Scientist: The target is a DinB-like domain-containing protein from Deinococcus, possibly just one domain of it: MNSVTRPQSGDYPPFYARYVNLAPEDDVVGAMLAQAPITRAAILSFAERPDFRYAPDKWSVKGVMGHMADTERVFGFRALWFARADPSPLPGFEQDGWMAASDFEAQPLEALLAGFEAARTSNLHLLRQLAPEAWERRGQASGHDFTVRAYAHLLLGHERAHLQILAERYT

The starting design is an 83-residue minibinder: SERQALLDRANDLASRAQKLQRESEGGNPDIAKLLKELFAILNEYSEHFDVGMTKKEFKKIKKKALKLFEKMEKLVTKVEAER

Where does it sit?

Colleague: On a mostly helical site, with the target's Pro14, Phe15 and Arg18 in one stretch, His162 to Arg169 in another, and a loop carrying Lys58. Every structure and binding effect here is computed, and none is measured.

Scientist: In the first round, how does binding shift with glutamate 47 to arginine, in the binder's second helix?

Colleague: It isn't predicted to shift. The backbone hydrogen bond to the target's Arg169 survives, and added packing against that residue may offset the like charges. The starting design remains the incumbent.

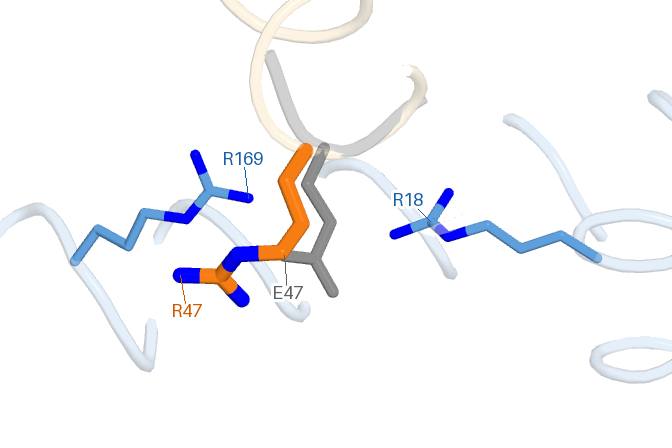
Glutamate 47 to arginine near the target's Arg18 and Arg169, with the old side chain gray, the new one orange and target residues blue. Here and below, any dashes link polar atoms that lie close in one sampled model; the description keeps to bonds found in a majority of the models.

Scientist: With glutamate 57 to phenylalanine, in the third helix, is binding tightened or loosened?

Colleague: Greatly loosened, by the look of the prediction. The salt bridge to the target's Lys58 goes, and the ring finds no lasting partner. The binder's Asp50 also loses its backbone hydrogen bond to the target's His162.

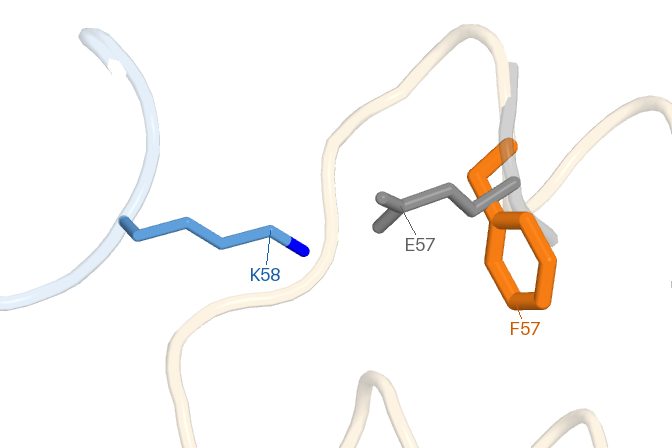
Glutamate 57 to phenylalanine, with the target's Lys58.

Scientist: Do asparagine 11 to serine, in the first helix, and phenylalanine 49 to arginine, in the second, leave binding intact?

Colleague: Yes, essentially untouched in the model. Serine keeps only the packing on the target's Pro14, giving up Pro13, His144 and a hydrogen bond to Phe15's backbone. Arginine leaves the target's Phe15 but adds a hydrogen bond to Gln95. The effects might cancel, and neither mutation is kept.

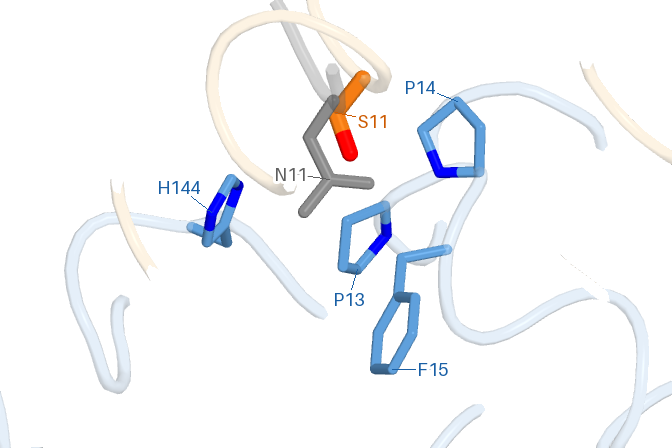
Asparagine 11 to serine, with the target's Pro13, Pro14, Phe15 and His144.

Scientist: Is phenylalanine 49 to aspartate worth synthesizing for tighter binding?

Colleague: Yes, likely worth it, since predicted binding improves. The ring packed against the target's Phe15 and Gln95. Aspartate gives that up, keeps the backbone hydrogen bond to Gln95 and adds one from its side chain. A short polar group seems to suit that amide neighbour. This becomes the incumbent.

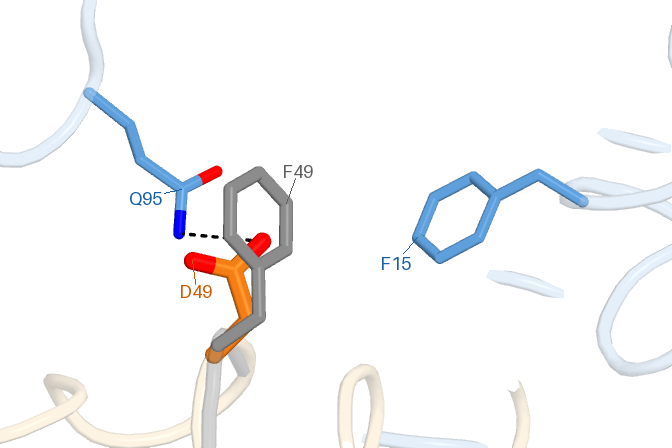
Phenylalanine 49 to aspartate, with the target's Phe15 and Gln95.

Scientist: Is arginine 22 to glutamate, in the first helix, likely to hurt the interaction?

Colleague: No, the predicted interaction stays about the same. Both residues hydrogen-bond to the target's Ser9, whose hydroxyl can donate or accept, so charge seems to matter little. Arginine stays.

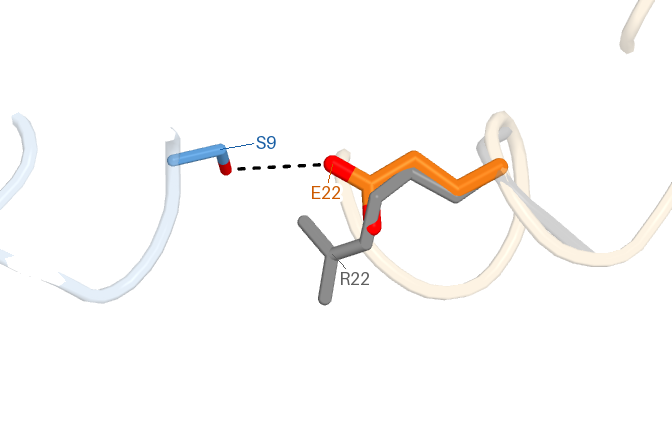
Arginine 22 to glutamate, with the target's Ser9.

Scientist: How do aspartate 8 to glutamate, in the first helix, and serine 46 to proline, in the second, alter recognition?

Colleague: Predicted recognition worsens sharply. The longer acid loses the hydrogen bond to the target's His144 and only grazes it. Proline adds packing on the target's Phe15, but the binder's Asp50 loses its salt bridge to the target's Arg18. Proline may distort the helix, though either mutation could be responsible.

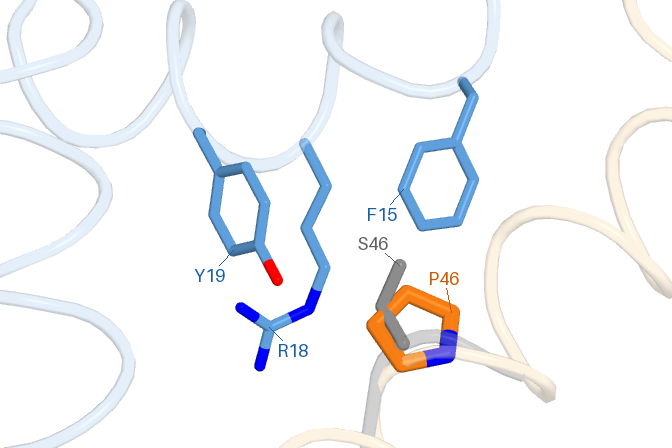
Serine 46 to proline, with the target's Phe15, Arg18 and Tyr19.

Scientist: How does binding shift with arginine 3 to valine, in the first helix, plus glutamate 47 to glutamine?

Colleague: Steeply downward, the model says. Valine cannot replace the salt bridge to the target's Asp96. Glutamine reduces the incumbent's salt bridge with the target's Arg169 to a hydrogen bond. Two charge pairs vanish together, so their costs can't be separated.

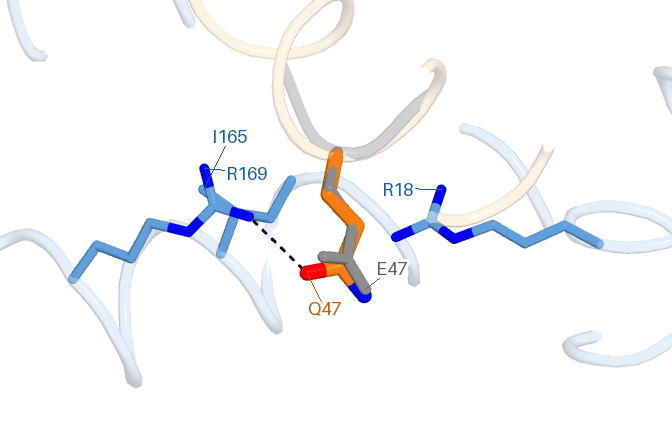
Glutamate 47 to glutamine, with the target's Arg18, Ile165 and Arg169.

Scientist: Does leucine 7 to phenylalanine, in the first helix, tighten or loosen binding?

Colleague: Seemingly neither, as computed. Leucine rests against the target's Phe15, and the ring reaches Tyr16 and His144 as well. There is apparently room, but the extra contact brings no clear gain, so leucine stays.

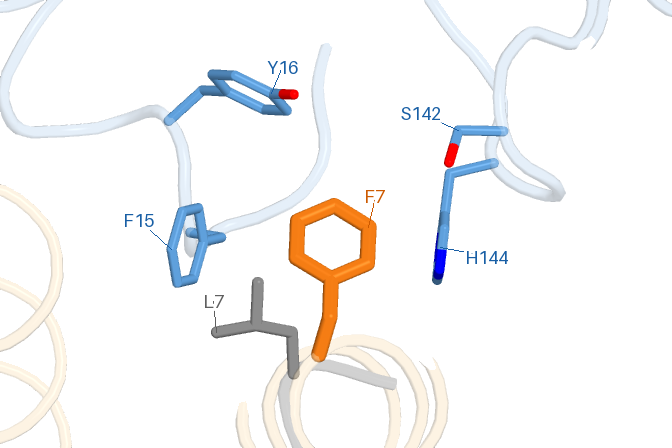
Leucine 7 to phenylalanine, with the target's Phe15, Tyr16, Ser142 and His144.

Scientist: Does glutamate 47 to glutamine with valine 51 to lysine, at the second helix's end, leave binding intact?

Colleague: No, the pair badly impairs predicted binding. Glutamine loses its hold on the target's Arg169. Valine nestled against the target's Tyr54, Lys58 and Tyr170, bonding backbone to backbone with Trp59. Lysine touches Tyr54 and Ile165 but loses that bond and brings positive charge near Arg169, which plausibly adds to the damage.

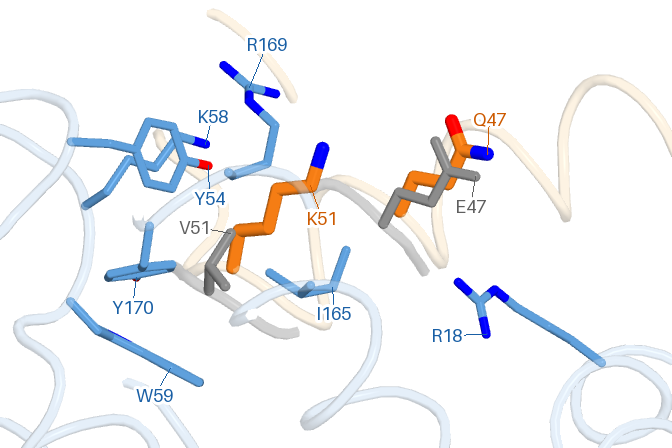
Valine 51 to lysine and glutamate 47 to glutamine, with the target's Tyr54, Trp59, Arg169 and Tyr170.

Scientist: Is aspartate 50 to proline with valine 51 to glutamate worth making?

Colleague: No, it is predicted to bind far worse, and the model cannot place it reliably. Aspartate tied together the target's Arg18, Tyr19 and His162. Proline lacks its charge, and glutamate puts a charge where valine met aromatic rings. Either could matter, but the new contacts are unknown.

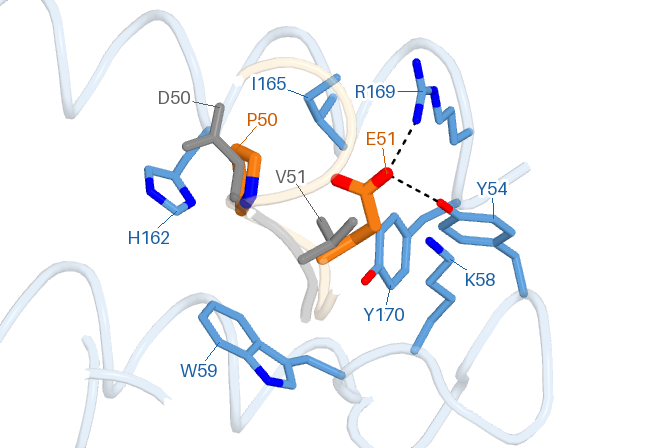
Aspartate 50 to proline and valine 51 to glutamate, with the target's Tyr54, Trp59, His162 and Tyr170.

Scientist: Are arginine 3 to lysine and glutamate 47 to arginine together likely to hurt?

Colleague: No, they should actually help, by the prediction. Lysine preserves the salt bridge to the target's Asp96. Arginine trades the target's Arg169 for a salt bridge with Glu168 and packs against Ile165, despite like charges from Arg18 and Arg169. The binder's Ser46 also gains a hydrogen bond to Arg18. Arginine 47 alone was neutral in the starting design, so credit goes to the pair in this background. Both join Asp49 in the incumbent.

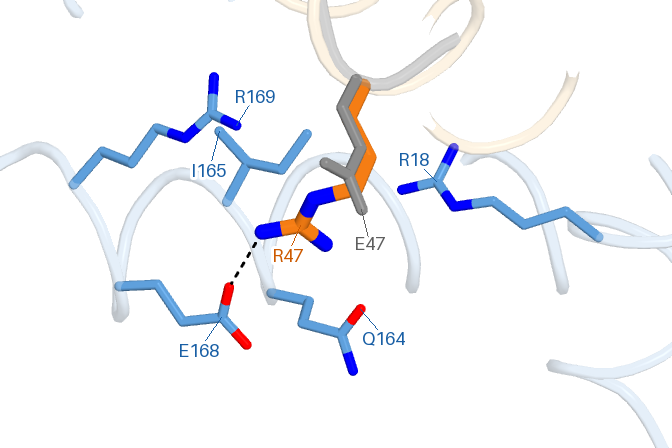
Glutamate 47 to arginine, with the target's Arg18, Ile165, Glu168 and Arg169.

Scientist: How do glutamine 4 to alanine and asparagine 11 to glutamate, both in the first helix, alter recognition?

Colleague: It worsens greatly in the model. Alanine loses only glancing contact with the target's Ser142 and His144. Glutamate keeps asparagine's contacts and adds the target's Pro13, while the binder's Ser46 lets go of the target's Arg18 and Tyr19. Charge may be unwelcome at position 11, but this pair doesn't isolate it.

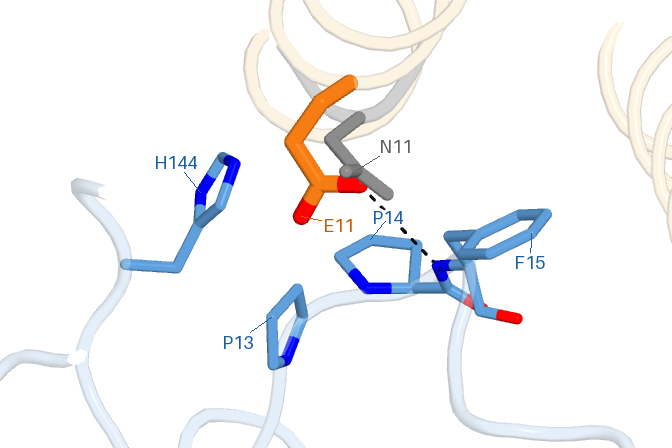
Asparagine 11 to glutamate, with the target's Pro13, Pro14, Phe15 and His144.

Scientist: How does binding shift with arginine 47 to leucine and glutamate 57 to lysine?

Colleague: Far downward, as predicted. Leucine still packs against the target's Ile165 but cannot pair with Glu168. Lysine forfeits the salt bridge to the target's Lys58. Losing that bridge was costly with phenylalanine too, so it probably contributes here.

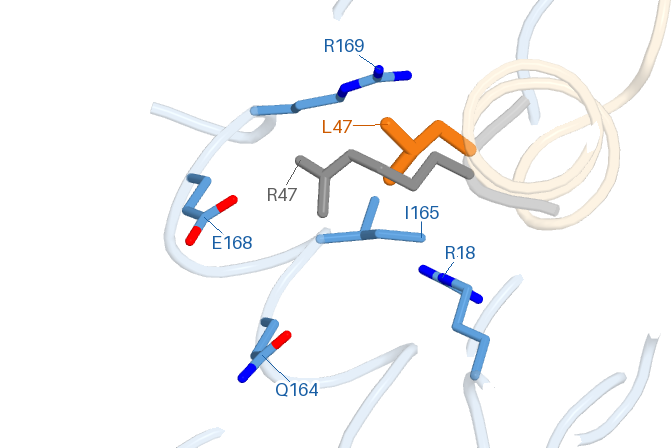
Arginine 47 to leucine, with the target's Arg18, Ile165, Glu168 and Arg169.

Scientist: With glutamine 4 to tyrosine, is binding tightened or loosened?

Colleague: Neither, by the look of the model. Glutamine only brushed the target's Ser142 and His144, whereas tyrosine hydrogen-bonds to the backbone of its Phe93 and lies against Glu94. The contacts don't explain why nothing is gained. Glutamine stays.

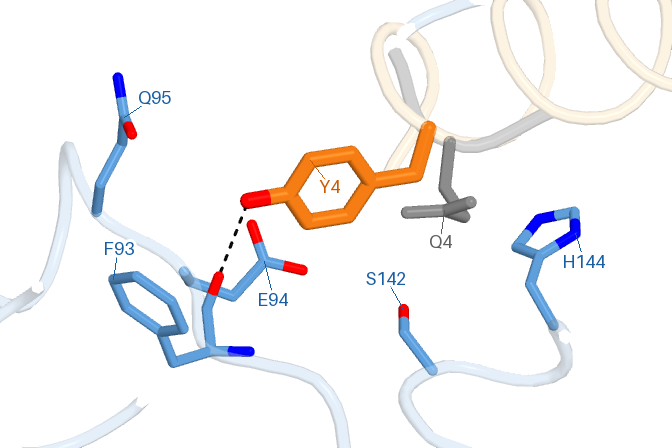
Glutamine 4 to tyrosine, with the target's Phe93, Glu94, Ser142 and His144.

Scientist: Does asparagine 11 to aspartate leave binding intact?

Colleague: No, it impairs predicted binding. The hydrogen bond to the backbone of the target's Phe15 persists, and packing extends from Pro14 and His144 to Pro13 and Phe15. The likely cost is partly burying a charge among those rings, which fits glutamate faring badly and neutral serine being tolerated in their respective pairs.

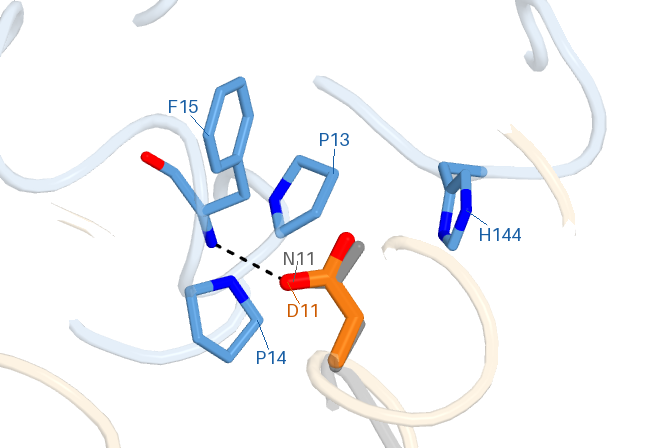
Asparagine 11 to aspartate, with the target's Pro13, Pro14, Phe15 and His144.

Scientist: Is valine 51 to phenylalanine with glycine 52 to glutamate, in the following loop, worth synthesizing?

Colleague: No, expect much weaker binding, with no trustworthy pose. Valine fitted among the target's Tyr54, Ile165 and Tyr170, and glycine's backbone hydrogen-bonded to its Lys58. A ring may be too bulky, or the turn may need glycine's flexibility.

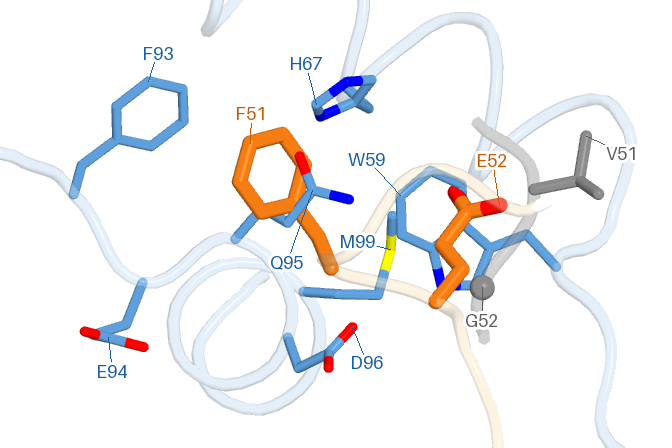
Valine 51 to phenylalanine and glycine 52 to glutamate, laid onto the incumbent's pose, with target residues including Trp59, His67 and Gln95.

Scientist: Which design is best overall?

Colleague: The one carrying Lys3, Arg47 and Asp49. It is predicted to bind far better than the start, with a confidently modelled interface. Its sequence is: SEKQALLDRANDLASRAQKLQRESEGGNPDIAKLLKELFAILNEYSRHDDVGMTKKEFKKIKKKALKLFEKMEKLVTKVEAER

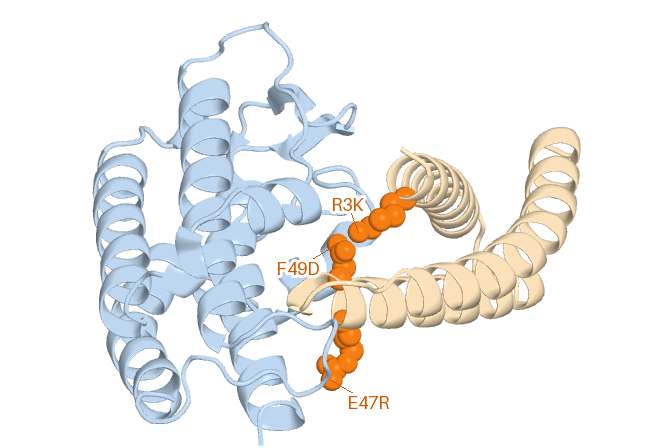
The final complex, with the target pale blue, the binder pale orange and side chains that differ from the start as orange spheres.

Scientist: So what does this target want from a binder?

Colleague: The predictions favor a nonpolar patch, with the binder's Leu7, Ala14, Phe39, Leu42 and Tyr45 covering the target's Pro14 and Phe15, and a neutral residue at binder position 11. They favor a positive side chain at 3 for the target's Asp96, aspartate at 49 for Gln95, and glutamate at 57 for Lys58. Arginine at 47, facing the target's Glu168, does well alongside Lys3 and Asp49.

The binder's Asp50, Val51 and Gly52 appear to form an anchor of acid, compact hydrophobe and flexible turn, though they were changed only in pairs. Extra bulk at 4 or 7 and charge reversal at 22 bring no predicted gain. The predictions argue against acids at 11, proline in the second helix, charge or bulk at 51, and giving up a salt bridge without a replacement.